Biochemist: Which surface of the target, a putative pre-16S rRNA nuclease from a Gammaproteobacteria bacterium, does this 69-residue minibinder cover?

The target is: MGAMSFDFGMSHIGVATIELTTSSVQPTTTIKAKKGRPSIEQLDLLLNTWKPTQLIVGLPLNMDDSESPMSKASRKFGKFLERRFSLPVHFVDERLTTIESKSRTSNAHSDHAIAACAIGESWLHELCVDKDRGGRDS

The starting binder is: SLSPEEVRRLRVKFEEVAREAVALVRRGEIAEAARIMRRALEEHPSEESRRFMAQVIQRVVQAIDERNQ

Folding the sequences together gives this model.
């Protein structure tokens, strides 16, 4: 069972793939966007091949928790995904994930795919915390 | 879970799928590329296959990008 996370950008969108059975996230690729409009060819290939059950989109909010132009565009992207693929979309606050990822050095993947991976990891962490609030130690 | 020999055979299979899918993309047959990739996952439902497919996806997305240059 899989999921897919996205780091939205106006020119590029980072993609990570999530394996729910192992709770692992892999930076996967970067797809093209033109003024925030994703390449439909690349997006359809990804979704038709991986067939995720859930989608995750990062939200780059301002430090005062207000919406930025990019966070508004990210919400629009998430709504587009939901409509096109009929899949649930979850939003994840990017501010903390970006800080935690800054110490990583050499990688074979672009910064966009790595950011998408950090978003997916943050989402998995939120799932773990929600389960633990039920009184279970994991 | 799969034996080391089964994993090796999957790696070879998914490498073949990647080459075929990239060739299809280069001819403009992106829908057929997606179909053979999906079929490979359906025929080999395993965690190992999903990991190999993530690598295949990266190569095929790159091929789409190069074709659209």

Structural biologist: Its second and third helices cover a target helix bearing Glu41, Gln42, Leu45, Thr49 and Trp50, plus neighbouring strand residues, including Thr28 to Lys32. All structures and binding outcomes here are predictions, with no measurements behind them.

Biochemist: Call the best design so far the parent. After A34L and V60W, does the binder bind more or less avidly?

Structural biologist: Far less avidly, by prediction. The binder's Ala34, on helix 2, and Val60, on helix 3, both rest against target Leu45. Larger residues may crowd it, but the mutant cannot be placed reliably, and neither mutation can be blamed alone.

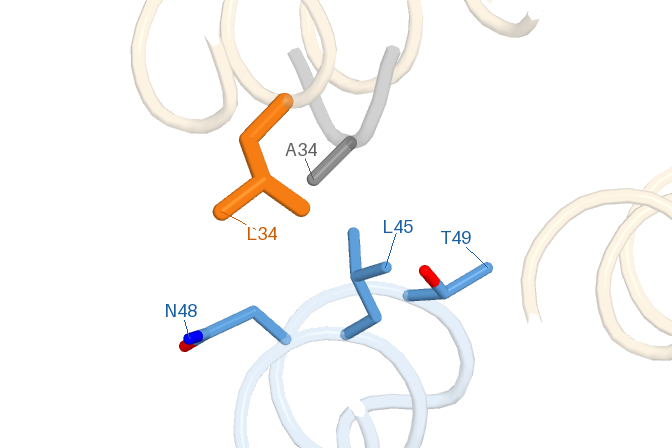
A34L is shown with the old side chain gray, the new one orange, and target Leu45, Asn48 and Thr49 blue. In every panel, a dashed line is a polar contact in that particular model; the discussion ignores those that don't recur across predictions.

Biochemist: If M37Y were made, would binding suffer?

Structural biologist: Yes, predicted binding suffers badly. Met37, on binder helix 2, spans target Leu45 and Thr49, whereas tyrosine keeps only Thr49. Binder Met53 gains contact with target Trp50, but the rigid ring probably fits less well than flexible methionine.

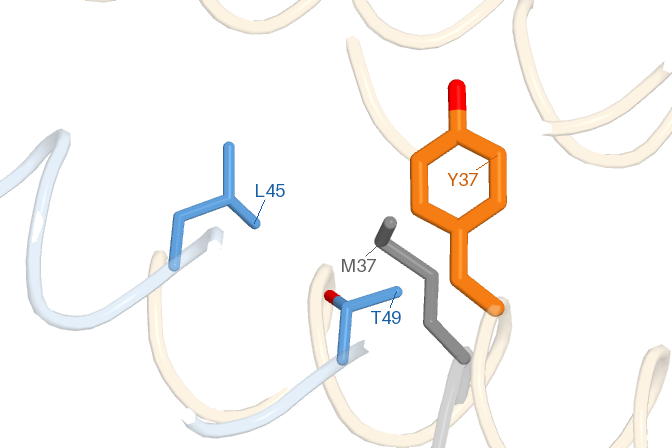
M37Y is shown beside target Leu45 and Thr49.

Biochemist: Is the D65R mutant going to bind worse?

Structural biologist: Yes, far worse, as modelled. Asp65, on binder helix 3, lies against target Lys32. Arginine instead hydrogen-bonds to the backbone of target Thr30, and binder Val61 loses its backbone hydrogen bond with target Gln42. A positive charge may be unwelcome beside the lysine.

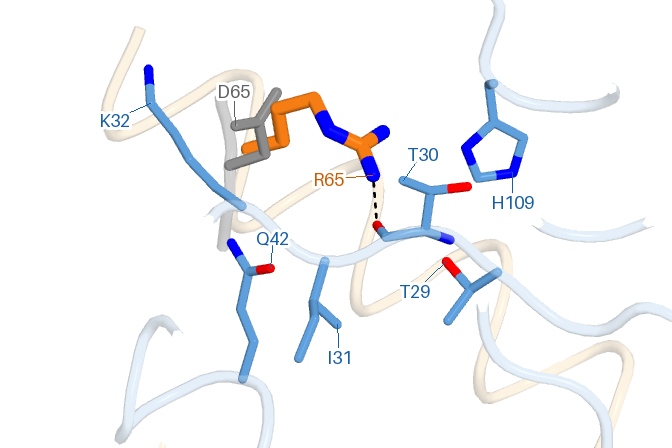
D65R is shown with target Thr30, Lys32 and Gln42.

Biochemist: Should a mutant with I64L and R67N bind worse than the parent?

Structural biologist: Yes, it is expected to be much worse. On binder helix 3, either residue at 64 touches target Glu41, Gln42 and Leu45, and neither residue at 67 has a lasting partner. The contacts leave this loss unexplained.

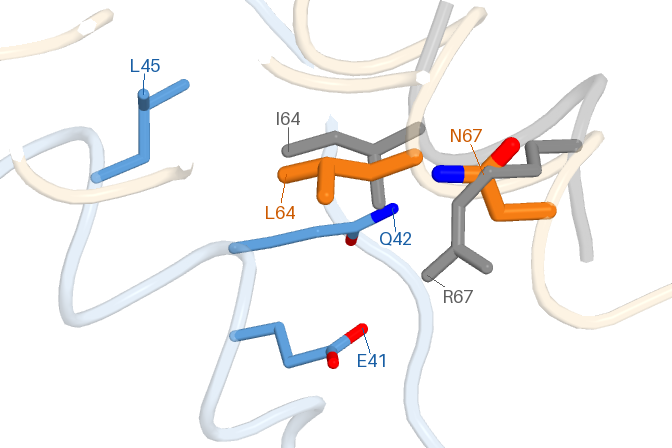
I64L and R67N are shown with target Glu41, Gln42 and Leu45.

Biochemist: Tell me plainly whether V61Y helps or harms.

Structural biologist: It greatly harms predicted binding. Val61, on binder helix 3, sits against target Gln42 and shares that backbone hydrogen bond with it. The mutant has no dependable bound arrangement, so I can only infer that the ring is too big.

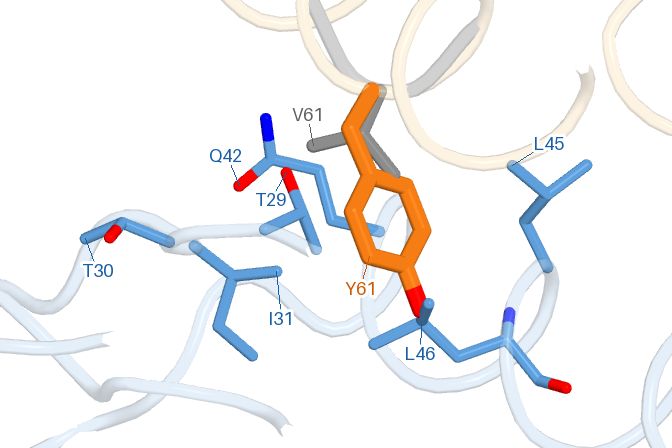
V61Y is laid onto the parent's pose, near target Ile31, Gln42 and Leu46.

Biochemist: Were the binder to carry V61D, how would it fare?

Structural biologist: Worse than the parent, the predictions say. Aspartate keeps the contacts with target Gln42 and hydrogen-bonds to target Thr29, while binder Ile57 shifts from target Thr28 to Leu46. Partly burying a charge may cost more than the new bond repays.

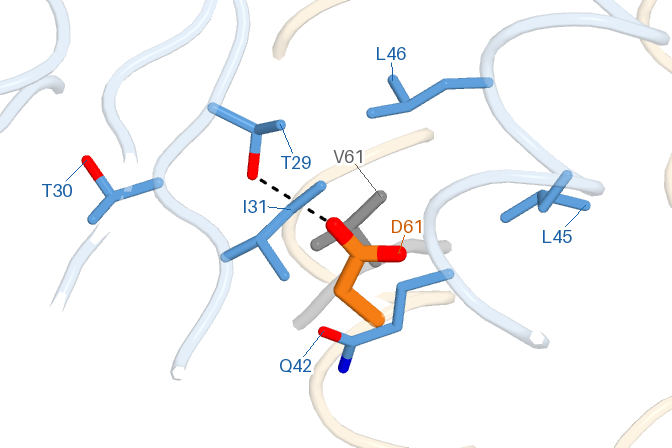
V61D is shown among target Thr29, Ile31 and Gln42.

Biochemist: With Q58A and N68D, is binding tighter or weaker?

Structural biologist: Much weaker, as computed. On the parent's helix 3, Gln58 touches target Thr29 and Asn68 hydrogen-bonds to target Glu41. Aspartate could repel that glutamate, but the mutant's placement is uncertain and the two effects cannot be separated.

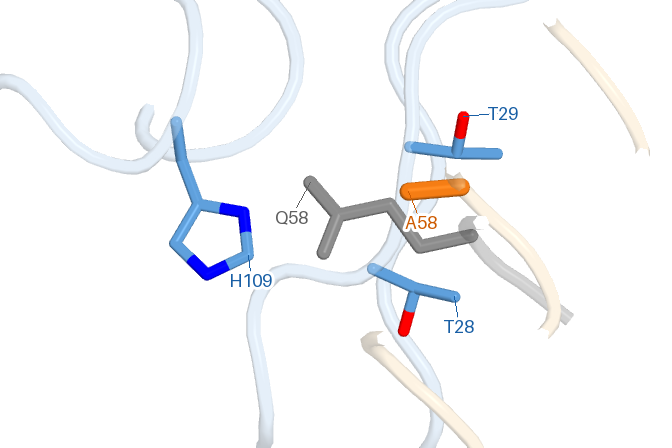
Q58A is shown near target Thr28 and Thr29.

Biochemist: Would binding suffer with R50I?

Structural biologist: No, predicted binding improves, and this becomes the parent. On binder helix 3, both side chains lie against target Glu19 and Trp50. Isoleucine may suit the tryptophan ring in this setting, though the unchanged partners offer no clear explanation.

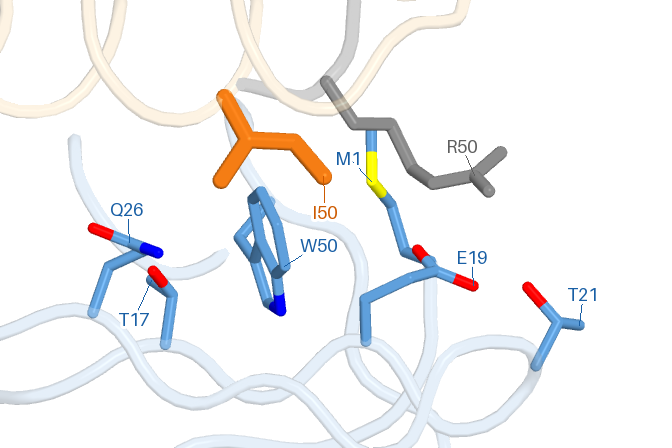
R50I is shown with target Glu19, Gln26 and Trp50.

Biochemist: Will the I30T mutant bind worse?

Structural biologist: No, better by prediction, so it is carried forward. On binder helix 2, threonine keeps isoleucine's contacts with target Glu41 and Leu45 and adds a hydrogen bond to Glu41. A hydroxyl plausibly suits that carboxylate, even though binder Asn68 loses its own bond to it and binder Ile64 leaves Leu45.

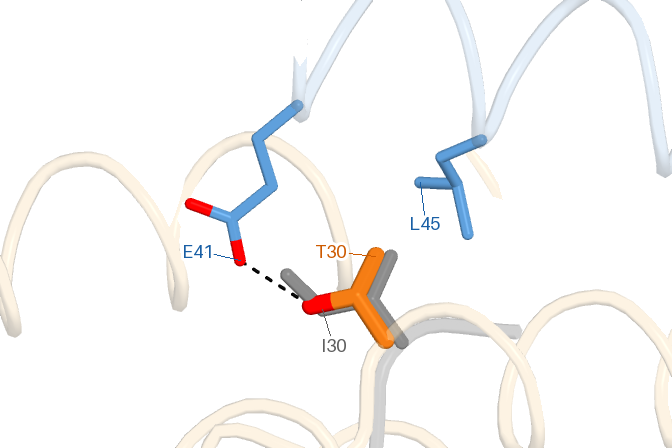
I30T is shown beside target Glu41 and Leu45.

Biochemist: In deciding what to keep, should we expect A34L alone to bind worse than the parent?

Structural biologist: Yes, it is predicted to be worse. Alanine touches target Leu45 and Asn48, and leucine also reaches Thr49. However, binder Thr30 loses Leu45, binder Met37 loses Thr49, and binder Arg38 gives up its hydrogen bond to the target's Trp50 backbone and sits near the like-charged Lys51. The bulk seems to displace its neighbours.

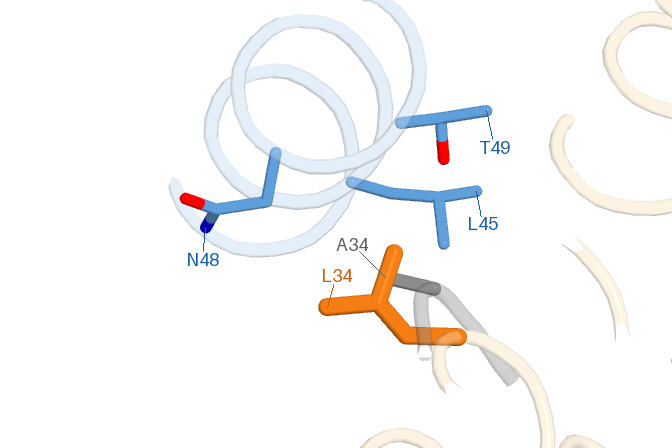
A34L is shown with target Leu45, Asn48 and Thr49.

Biochemist: Does D65Y help or harm?

Structural biologist: Neither, really, in the predictions, so the parent stays. Tyrosine still meets target Lys32 but lacks aspartate's hydrogen bond to target Gln42. Binder Ile64 regains target Leu45 while binder Val61 loses target Ile31, so the changes may cancel.

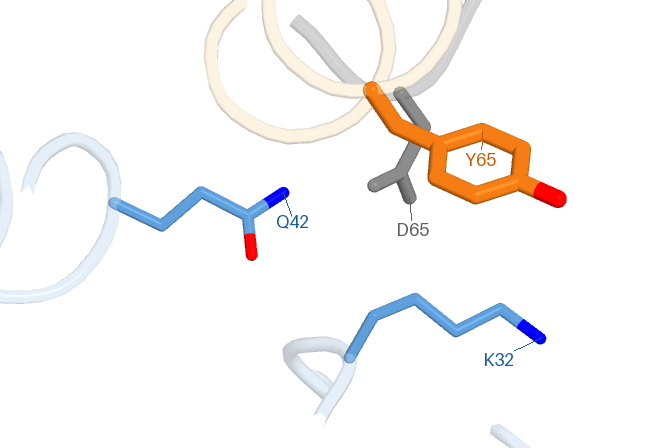
D65Y is shown beside target Lys32 and Gln42.

Biochemist: How would V60N fare against the parent?

Structural biologist: Likely on par, as modelled, and it is not kept. Valine leans on target Leu45, which asparagine only grazes, while binder Ile57 picks up target Leu46. The valine contact appears dispensable here.

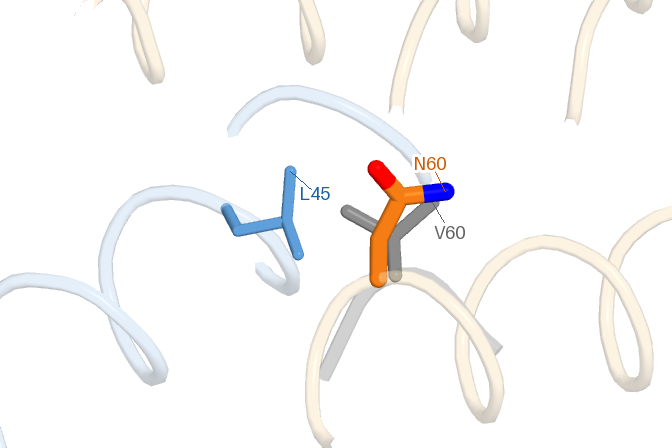
V60N is shown next to target Leu45.

Biochemist: After I50R and I57T, does it bind more or less avidly?

Structural biologist: More avidly, the predictions suggest, making this the parent. The restored Arg50 keeps isoleucine's partners, adding a salt bridge to target Glu19 and a backbone hydrogen bond with target Gln26. Along binder helix 3, Thr57 keeps target Thr28 and Thr29, and trades contact with Thr49 for a hydrogen bond to Trp50. Since isoleucine outranks arginine at 50 in the earlier setting, threonine may drive the gain or help arginine settle, but no mutant isolates it.

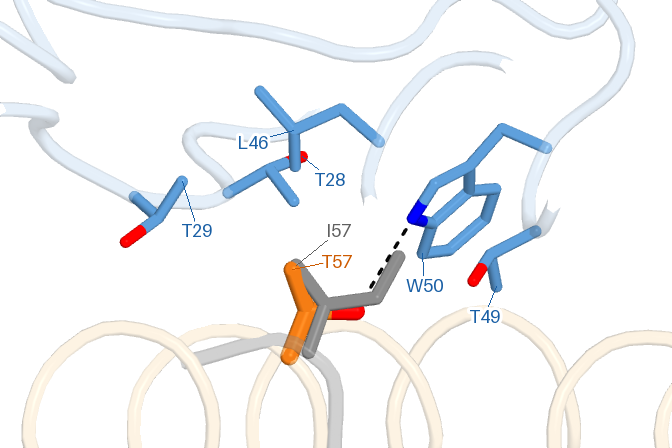
I57T is shown among target Thr28, Thr29, Thr49 and Trp50.

Biochemist: If the binder took T30Y, would binding suffer?

Structural biologist: No, it is predicted to hold steady, and threonine stays. Tyrosine touches target Glu41 but loses the hydrogen bond and the contact with Leu45. A new salt bridge between binder Asp65 and target Lys32 may help compensate.

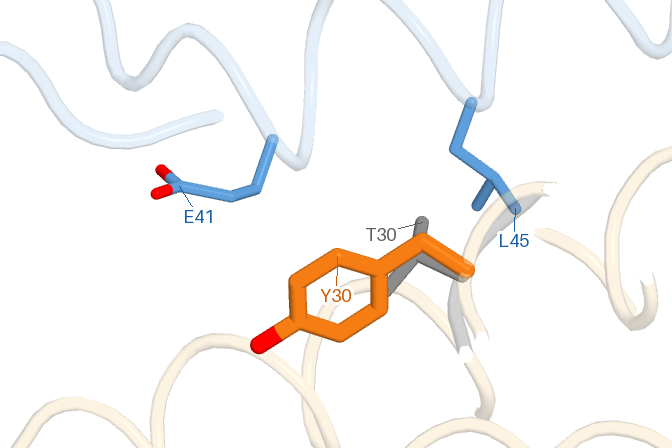
T30Y is shown with target Glu41 and Leu45.

Biochemist: Is the mutant with A33G and Q58M going to bind worse?

Structural biologist: No, about equally, as computed, and neither is kept. Before and after, binder position 33, on helix 2, only brushes target Leu45, and position 58 skims target Thr28 and Thr29. Both seem peripheral.

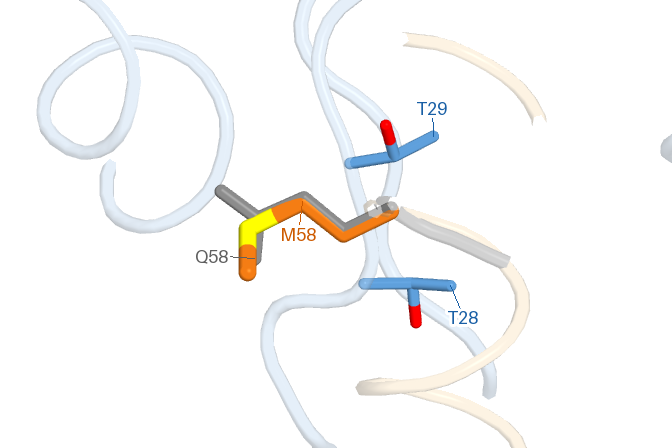
Q58M is shown near target Thr28 and Thr29.

Biochemist: Should R38T with R50K bind worse than the parent?

Structural biologist: No, predicted binding is about the same, so the parent stands. Arg38, on binder helix 2, hydrogen-bonds to the target backbone at Thr49 and Trp50, while threonine does so at Asn48 and Thr49. Binder Lys50 preserves the links to target Glu19, Gln26 and Trp50. Each replacement appears to do a similar job.

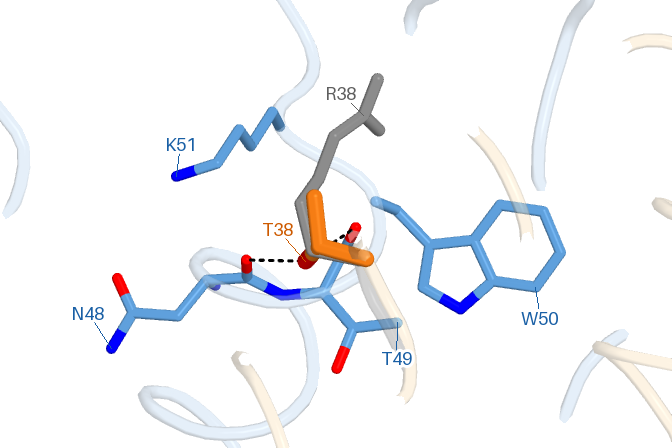
R38T is shown with target Asn48, Thr49, Trp50 and Lys51.

Biochemist: Which design comes out best overall?

Structural biologist: The one carrying I30T and I57T, with position 50 back at arginine. It is predicted to bind far better than the start, with a confidently modelled interface.

Its sequence is: SLSPEEVRRLRVKFEEVAREAVALVRRGETAEAARIMRRALEEHPSEESRRFMAQVTQRVVQAIDERNQ

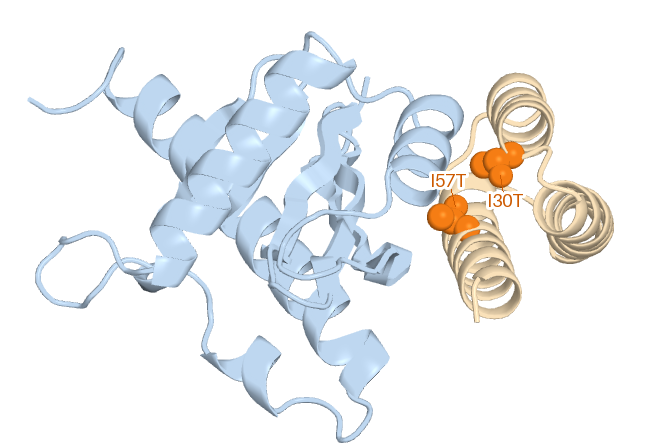
The whole complex is shown with the target pale blue, the binder pale orange, and the I30T and I57T side chains as orange spheres.

Biochemist: So what does this target want from a binder?

Structural biologist: The predictions favor compact nonpolar contacts along the target helix, flanked by polar partners. On the binder, that means small Ala34 and flexible Met37 against target Leu45, and small, uncharged Val61 against target Gln42. Binder Ile64 is probably worth keeping, though its evidence comes from a double mutant.

Around that core, they favor threonine or tyrosine at binder position 30, facing target Glu41. They also favor binder Thr57 bonding to target Trp50, together with arginine or lysine at binder position 50 pairing with target Glu19. Binder positions 33, 38, 58 and 60 tolerate some change. The things to avoid are extra bulk at 34, tyrosine at 37 or 61, a negative charge at 61, and arginine at 65 beside the target's Lys32.